Client: The target is a glutaredoxin family protein from Microbacteriaceae, possibly one domain of a longer chain. The binder is a nanobody.
Target sequence: MTADTGVTVEAPAITVTIFSKNDCTNCTNTEKQLDRRGVPYREINVQEDTAPREEFGGRTPFEHVVETYGRQMPVVVVNDHARIDWWAGARIDKMLDLVKQFDEVGQLIPEDQRVAR
Starting binder sequence: QVKLQESGGGLVQPGESLTLSCAVSVRILSIDLMGWYRQAPGKQREMVASILDDGFAVYLDSVKGRFTVSRDNTKNTVKLQMNSLKPEDTAIYYCNALRLEGDKATRYWGQGTQVTVSS

This is the structural model for those sequences.
């Protein structure tokens, strides 16, 4: 809990998780577009990160994705602390909506701090 | 009700190979995810390899490059080729199937087959 020092408390950070695999053009393209537009995310490559995780109820990331979401990578999961939304595969419409969501709450990475892609 | 029957376990020396096989009682194409798990004495069961119906596979880090999972859809089997075996690979190996039907996920387990790599 942060002390109130006269600074407006920002909305909770929107979290984005991208589940990816090796040699995945759609994963790379999605990541490049989000990087260019300043959306922060964590990436979990289901072929490289194979240990069970408590956050996934003791499932590996791959098992979790297949059971919960979809099989076509990337799987992008967005938690805005009100609900969880997600999509699978290449979805330019969903990616642009996500950028707008981040922009509306002021959570985009400033342009001069973004990864060049 | 999916029945899974493992075979191919045994006692081997370090560096040797084994092939495990899992026979599936239903058409294997109706199974979304097949996998191999193992459980060593006193340890929790762990995923070793998983394979989707299209052949995409995921492996435990410590077995990458040594183990290969494959599906034979015409013979209704899943195999685990285990090369360069090490004493730490000693465990009971279980075949596992995950079937998704709408929102329902059902897991099925085989009886297990023992793999022992002498130390």
């Amino acid at each position: 809990m942060t002390a109130d020092t006269g600074v407006t408390v920002e909305a909770p950070a929107i979290t984005v998780t991208i589940f990816s695999k090796n040699d995945c053009t759609n994963c790379t393209n999605t990541e490049k577009q989000l990087d260019r537009r300043g959306v922060p995310y964590r990436e979990i490559n289901v072929q490289e990160d194979t240990a069970p995780r408590e956050e996934f109820g003791g499932r590996t990331p791959f098992e979790h994705v297949v059971e919960t979401y979809g099989r076509q990578m990337p799987v992008v999961v967005v938690n805005d602390h009100a609900r969880i939304d997600w999509w699978a595969g290449a979805r330019i419409d969903k990616m642009l909506d996500l950028v707008k969501q981040f922009d509306e709450v002021g959570q985009l990475i400033p342009e001069d701090q973004r990864v060049a892609r | 009700q999916v029945k899974l029957q493992e075979s191919g376990g045994g006692l081997v020396q370090p560096g040797e190979s084994l092939t495990l096989s899992c026979a599936v009682s239903v058409r294997i194409l109706s199974i979304d995810l097949m996998g191999w798990y193992r459980q060593a004495p006193g340890k929790q069961r762990e995923m070793v390899a998983s394979i989707l119906d299209d052949g995409f596979a995921v492996y435990l880090d410590s077995v990458k490059g040594r183990f290969t999972v494959s599906r034979d859809n015409t013979k209704n089997t899943v195999k685990l080729q285990m090369n360069s075996l090490k004493p730490e690979d000693t465990a009971i190996y279980y075949c596992n199937a995950l079937r998704l039907e709408g929102d329902k996920a059902t897991r099925y387990w085989g009886q297990g087959t023992q793999v022992t790599v002498s130390s």
Which part of the target matters here?

Consultant: A patch made of one helix and the loops around it. The helix offers F62 and V66, which are greasy, and E63 and E67, which are negative. The loops add K21, V46, Q47, E48, T50, T60 and the positively charged R71. Residues are numbered sequentially along each chain, not by an antibody scheme. The structures and binding outcomes here are all computational estimates; nothing has been measured. "The template" means the best design so far, at first the starting binder.

Client: Take S50F+V58M, both in CDR2. S50 is small and polar, V58 small and greasy, and the template has no reliable modelled placement, so their contacts are unknown. If S50F+V58M were made, would predicted binding suffer?

Consultant: Yes, it is predicted to suffer. The template stays as it was. The variant has no reliable placement either, so the contacts can't explain the drop.

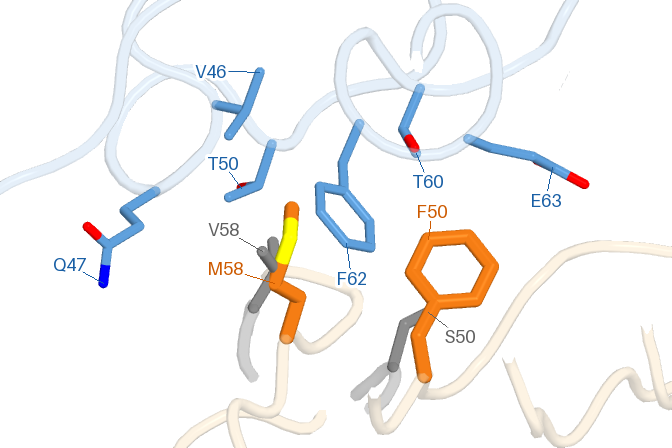
Close-up of S50F and V58M, with old side chains gray, new ones orange, and target residues including Q47, F62 and E63 in blue. Each close-up shows one of several predicted models, with close polar atoms joined by dashes; only those that persist from model to model count as bonds in the text.

Client: Next, F56E+R107K. F56 is an aromatic in CDR2, and R107 is a positive residue in CDR3. Their contacts are still unknown. What's the predicted binding outcome?

Consultant: A reduction, so neither mutation is kept. F56E swaps an aromatic for a negative charge, while R107K keeps its charge. Without a dependable pose, the loss can't be assigned to either.

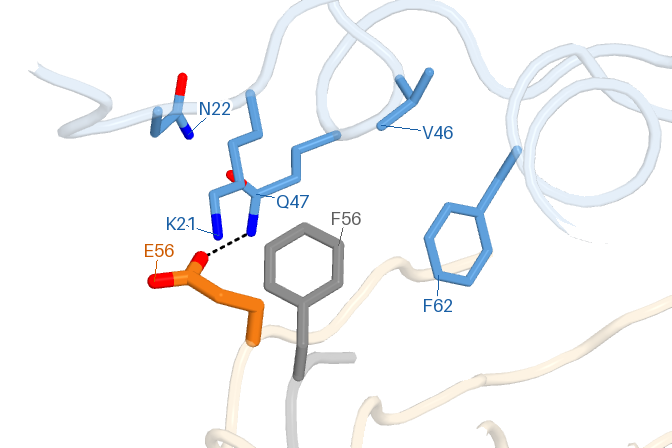
Close-up of F56E, with target residues including K21, Q47 and F62.

Client: Now D53Y+Y59H, again both in CDR2. D53 would lose its negative charge, and Y59 would become a smaller ring. The old contacts remain unclear. Is this variant predicted to bind worse than the template?

Consultant: Yes, worse. The template is unchanged. The model still gives no trustworthy contacts, so the cause stays open.

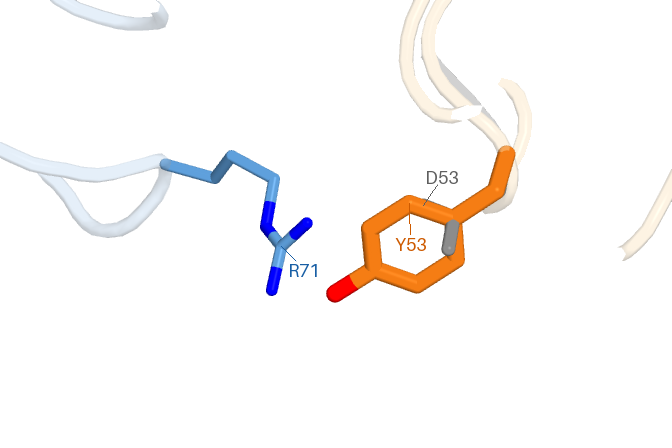
Close-up of D53Y, with target residue R71.

Client: What about L52W+Y59H? L52 is a greasy CDR2 residue that would become a large aromatic, and Y59H appears again. Neither old residue has a known contact. Is predicted binding preserved?

Consultant: Preserved and improved, by a large margin. Both mutations enter the template, and the complex now has a confident modelled pose. W52 lies against the target's F62, V66 and R71, while H59 makes only slight contact with T50. A broad aromatic plausibly suits that greasy surface, though the two mutations weren't separated.

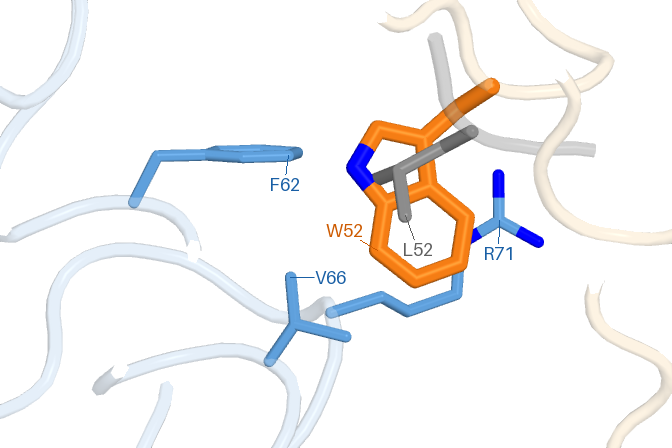
Close-up of L52W, with target residues F62, V66 and R71.

Client: With that template, consider S50V+D53F. S50 rests against F62, and D53 forms a salt bridge with R71. If both were changed, would predicted binding suffer?

Consultant: Yes, severely, so the template keeps S50 and D53. The confident pose disappears. F53 has no charge to pair with R71, which probably contributes, but S50V changed alongside it.

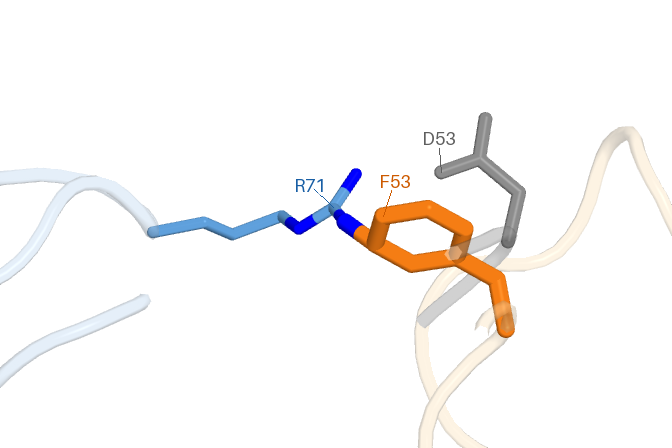
Close-up of D53F, with target residue R71.

Client: W52D+D53E is next. W52 covers F62, V66 and R71, and D53 pairs with R71. One mutation replaces an aromatic with an acid; the other lengthens an acid. What's the predicted outcome?

Consultant: A large reduction; neither is carried forward. No reliable contacts remain. A charged side chain is likely a poor substitute for an aromatic beside F62 and V66, but the share due to D53E is unknown.

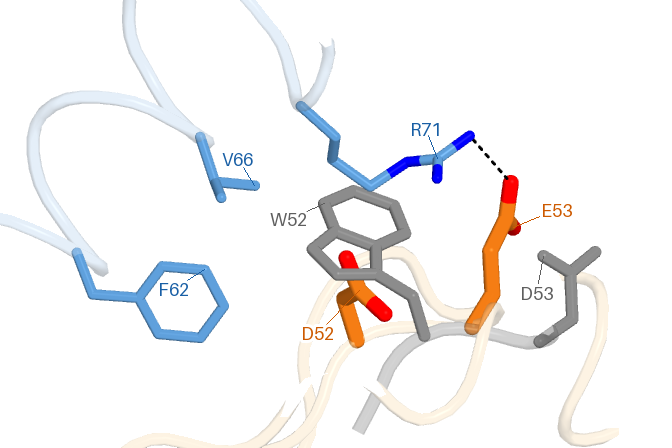
Close-up of W52D and D53E, with target residues F62, V66 and R71.

Client: Consider D32I+D54G. D32 is in CDR1 and D54 in CDR2, and each forms a salt bridge with R71. Is the variant predicted to be worse than the template?

Consultant: Yes, far worse, so both aspartates stay. The interface is no longer confidently modelled. Neither isoleucine nor glycine carries a charge, so losing two partners for R71 is a likely reason.

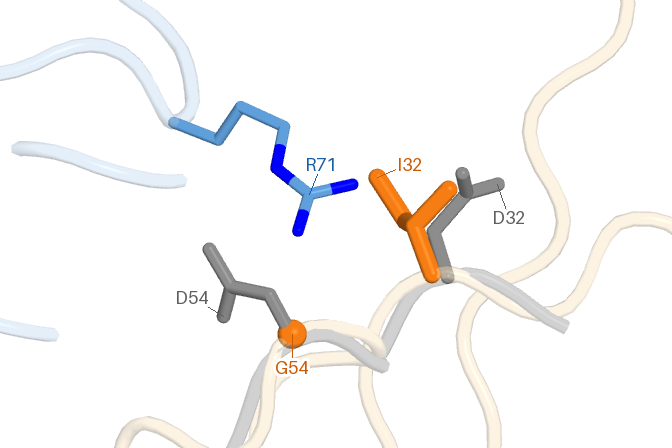
Close-up of D32I and D54G, laid onto the earlier design's pose, with target residue R71.

Client: Then S50F+D53Y. S50 touches F62, and D53 pairs with R71. Both would become large aromatics. Is predicted binding preserved?

Consultant: No, it's greatly reduced, and the template stands. The pose is lost again. Tyrosine can't replace the negative charge facing R71, and phenylalanine is much bulkier than serine; either could matter.

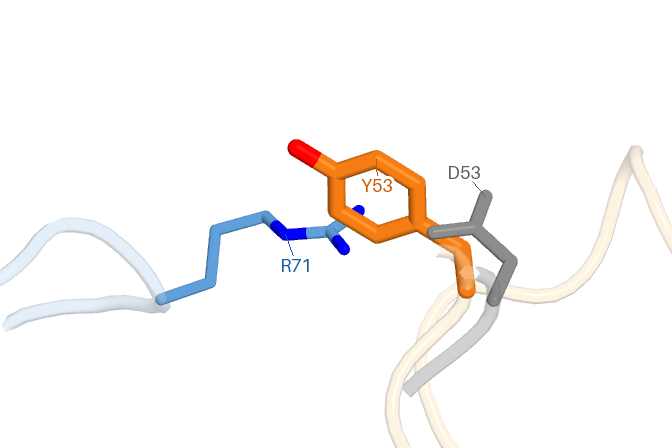
Close-up of D53Y, laid onto the earlier design's pose, with target residue R71.

Client: What about W52M+H59Y? W52 covers F62, V66 and R71, while H59 only grazes T50. H59Y would restore the starting residue. Would predicted binding suffer?

Consultant: Yes, heavily, so W52 and H59 remain. There is no confident placement to read. Methionine is greasy but not aromatic, which may be why it falls short at 52, though H59Y could also contribute.

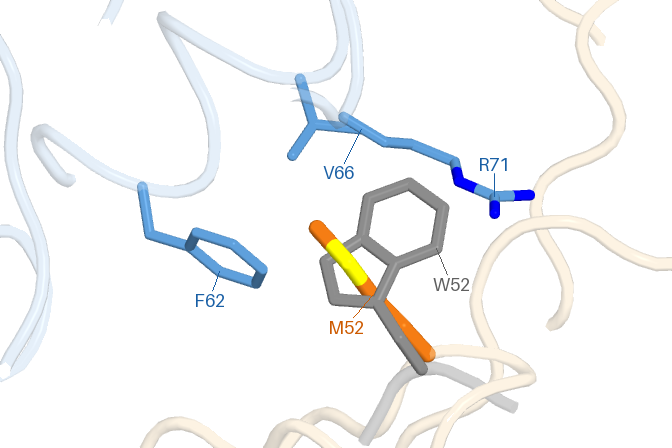
Close-up of W52M, with target residues F62, V66 and R71.

Client: Now L33I+A57V. L33, in CDR1, sits against F62 and V66. A57, in CDR2, makes a hydrogen bond to Q47 through its backbone. Both swaps stay greasy. What's the predicted outcome?

Consultant: A large reduction, leaving the template alone. The confident pose goes, and the old contacts don't show why such modest changes cost so much. Nor can the two be told apart.

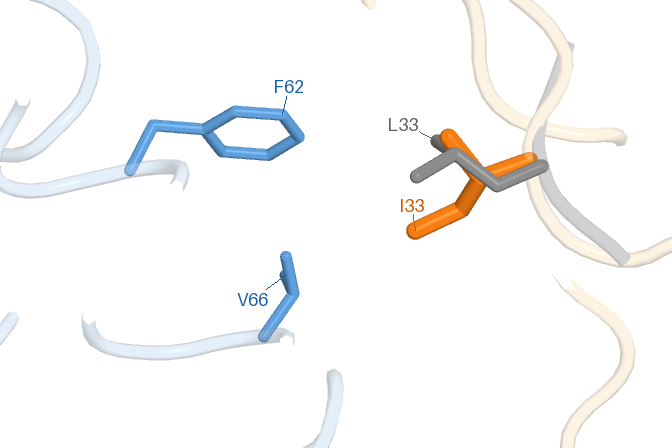
Close-up of L33I, with target residues F62 and V66.

Client: Try S50R+H59F. S50 touches F62, and H59 has its slight contact with T50. Position 50 would gain a long, positive side chain. Is this variant predicted to be worse than the template?

Consultant: No, they're comparable, and the template isn't replaced. The binder adopts a different modelled pose: R50 forms a salt bridge with the target's D35 and also packs against and hydrogen-bonds to Y41, while F59 has no lasting contact. The new charge pairing probably helps hold that alternative, so it says little about arginine at the original site.

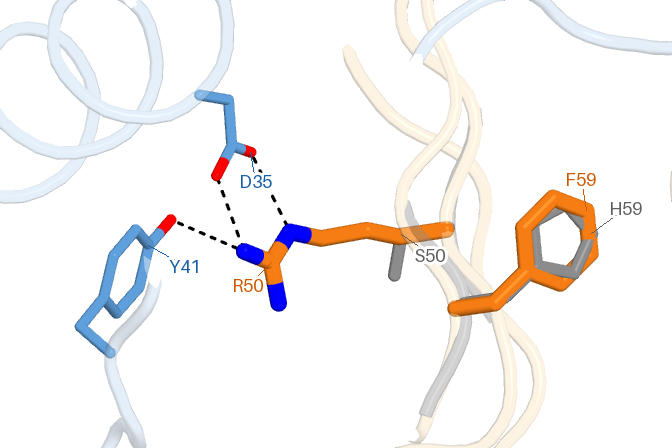
Close-up of S50R and H59F, the old binder laid onto the new pose, with target residues D35 and Y41.

Client: Consider I28G+W52F. I28, in CDR1, has no lasting target contact. W52 covers F62, V66 and R71 and would become a smaller aromatic. Is predicted binding preserved?

Consultant: Preserved and improved, by a large margin, so both mutations join the template. F52 keeps all three of W52's contacts, and G28 still touches nothing. Elsewhere, V58 now meets Q47 and L100 meets R71, while L33 keeps F62 but loses V66. The smaller ring may allow a better fit, but I28G changed too.

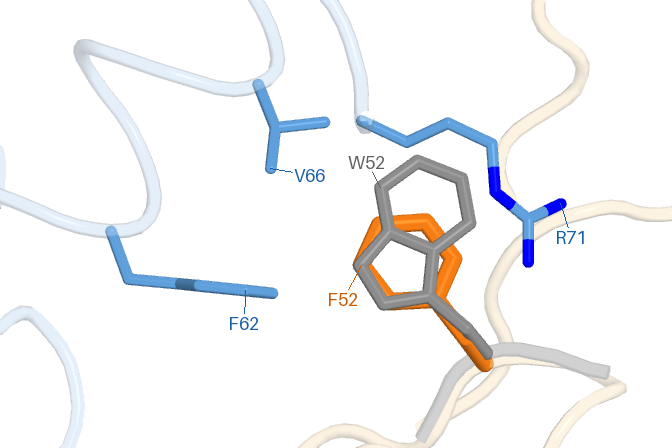
Close-up of W52F, with target residues F62, V66 and R71.

Client: From there, D54S+L100E. D54 forms a salt bridge with R71, and L100, in CDR3, packs against that same arginine. Would predicted binding suffer?

Consultant: Yes, severely; D54 and L100 are retained. No reliable pose survives. Serine removes one negative charge while L100E adds another, so a simple charge count doesn't explain the result.

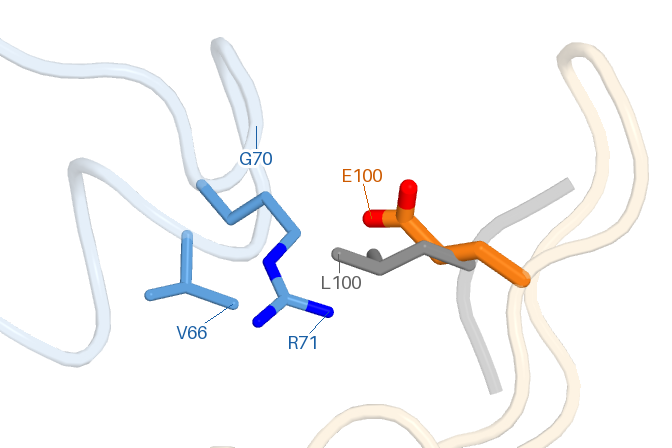
Close-up of L100E, laid onto the earlier design's pose, with target residues V66, G70 and R71.

Client: What about D32S+F52Y? D32 pairs with R71, and F52 covers F62, V66 and R71. Tyrosine would keep the ring but add a hydroxyl. What's the predicted outcome?

Consultant: A large reduction, so the template doesn't change. S32 only brushes R71, and Y52 keeps F62 and R71 but loses V66. L33 regains V66 and F56 reaches V46, yet L100 loses R71 and R107 loses its salt bridge with E67. Losing charge pairs is a likely factor, but the mutations can't be separated.

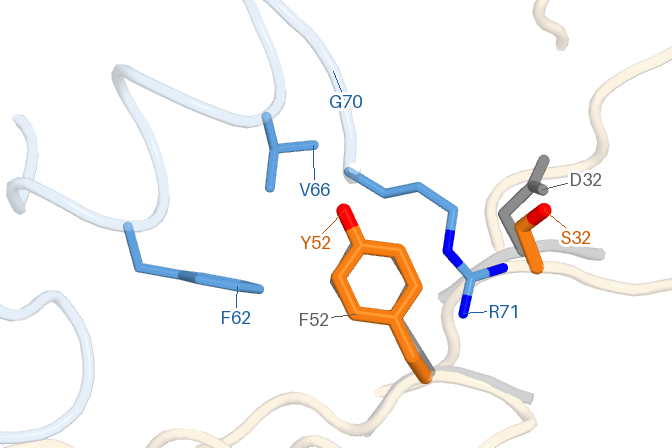
Close-up of D32S and F52Y, with target residues F62, V66, G70 and R71.

Client: Next is L33Y+F56L. L33 packs against F62, and F56 covers K21, Q47 and F62. One position gains an aromatic, and the other loses one. Is the variant predicted to be worse than the template?

Consultant: Yes, far worse, and L33 and F56 stay. The modelled interface is no longer dependable. Leucine lacks the flat ring of F56, and tyrosine is bulkier and more polar than L33; either might be responsible.

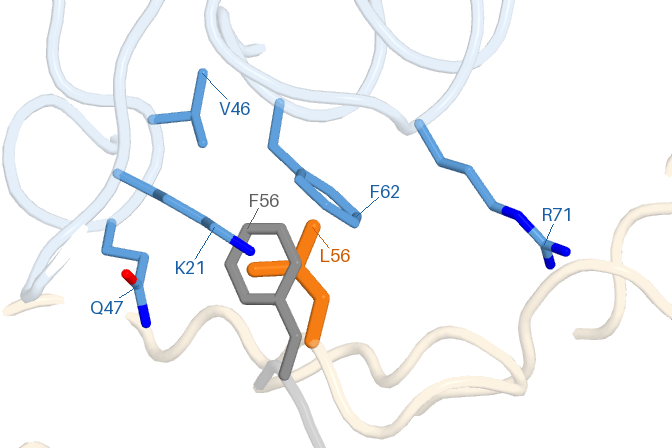
Close-up of F56L, with target residues including K21, Q47 and F62.

Client: Then S50D+D53N. S50 touches F62, and D53 pairs with R71. In effect, the negative charge moves from 53 to 50. Is predicted binding preserved?

Consultant: No, it's greatly reduced, so neither mutation is adopted. D50 still touches F62 but now sits near E63, another negative residue, and N53 has no lasting contact. D32 also loses its salt bridge with R71, and Y37 its packing on E63. M47 trades F62 for T60, while F56 gains V46 and R71. Repulsion at E63 and weaker pairing with R71 probably both count.

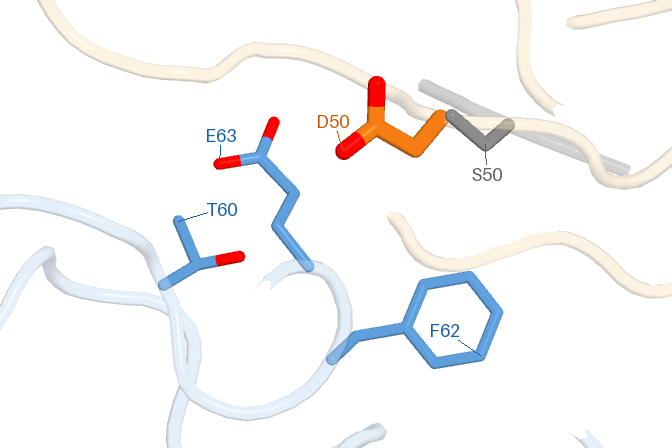
Close-up of S50D, with target residues T60, F62 and E63.

Client: And S50N+R107T? S50 touches F62, and R107 forms a salt bridge with E67. Would predicted binding suffer?

Consultant: Yes, by a wide margin, so the template keeps both residues. N50 still touches F62, but T107 has no lasting contact, and M47 again shifts from F62 to T60. Threonine has no charge to pair with E67, a likely part of the loss, though S50N isn't cleared.

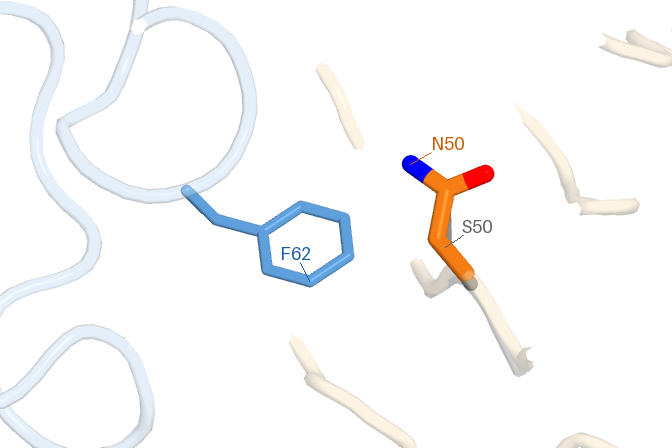
Close-up of S50N, with target residue F62.

Client: Which design stands at the end?

Consultant: The template from I28G+W52F. Relative to the start it carries I28G, L52F and Y59H, and its predicted binding is far better.
Final binder sequence: QVKLQESGGGLVQPGESLTLSCAVSVRGLSIDLMGWYRQAPGKQREMVASIFDDGFAVHLDSVKGRFTVSRDNTKNTVKLQMNSLKPEDTAIYYCNALRLEGDKATRYWGQGTQVTVSS

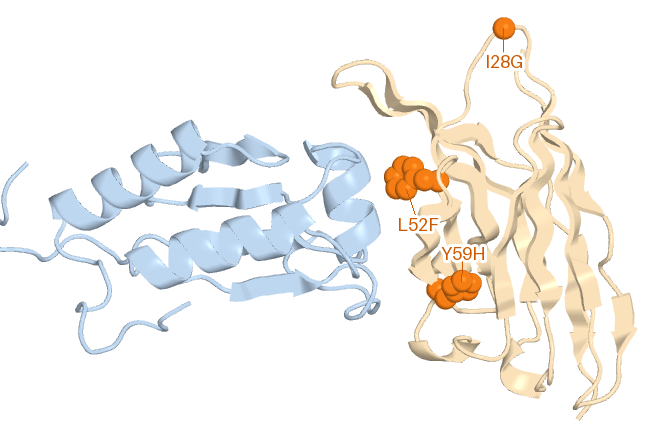
The whole final complex, target pale blue and binder pale orange, with the side chains that differ from the start as orange spheres.

Client: So what does this target want from a binder?

Consultant: The predictions favor an aromatic at 52 against F62, V66 and R71. Tryptophan and then phenylalanine came with the gains; methionine, aspartate and tyrosine came with losses. They also favor aspartates at 32, 53 and 54 around R71. Every uncharged replacement there accompanied a loss, and D53E did no better, although always with a second mutation present.

Position 50 seems to want a small, uncharged residue beside F62. Phenylalanine, valine, aspartate and asparagine all came with losses, and arginine only held level in another pose. F56 is best left aromatic over K21, Q47 and F62, and L33 and L100 left as leucines. At 107, a positive charge suits E67; lysine was tried only before there was a reliable pose.

Other modelled contacts were never tested by mutation: Y37 and M47 at E63, D61 at T50, and K64 at E48 and Q47. They are sensible to keep. The contributions of G28 and H59 remain unresolved.

What to avoid is removing negative charge near R71, placing it near E63, or giving up the aromatics over the greasy patch. Because every variant paired two mutations, these are leanings, and single changes would be needed to confirm them.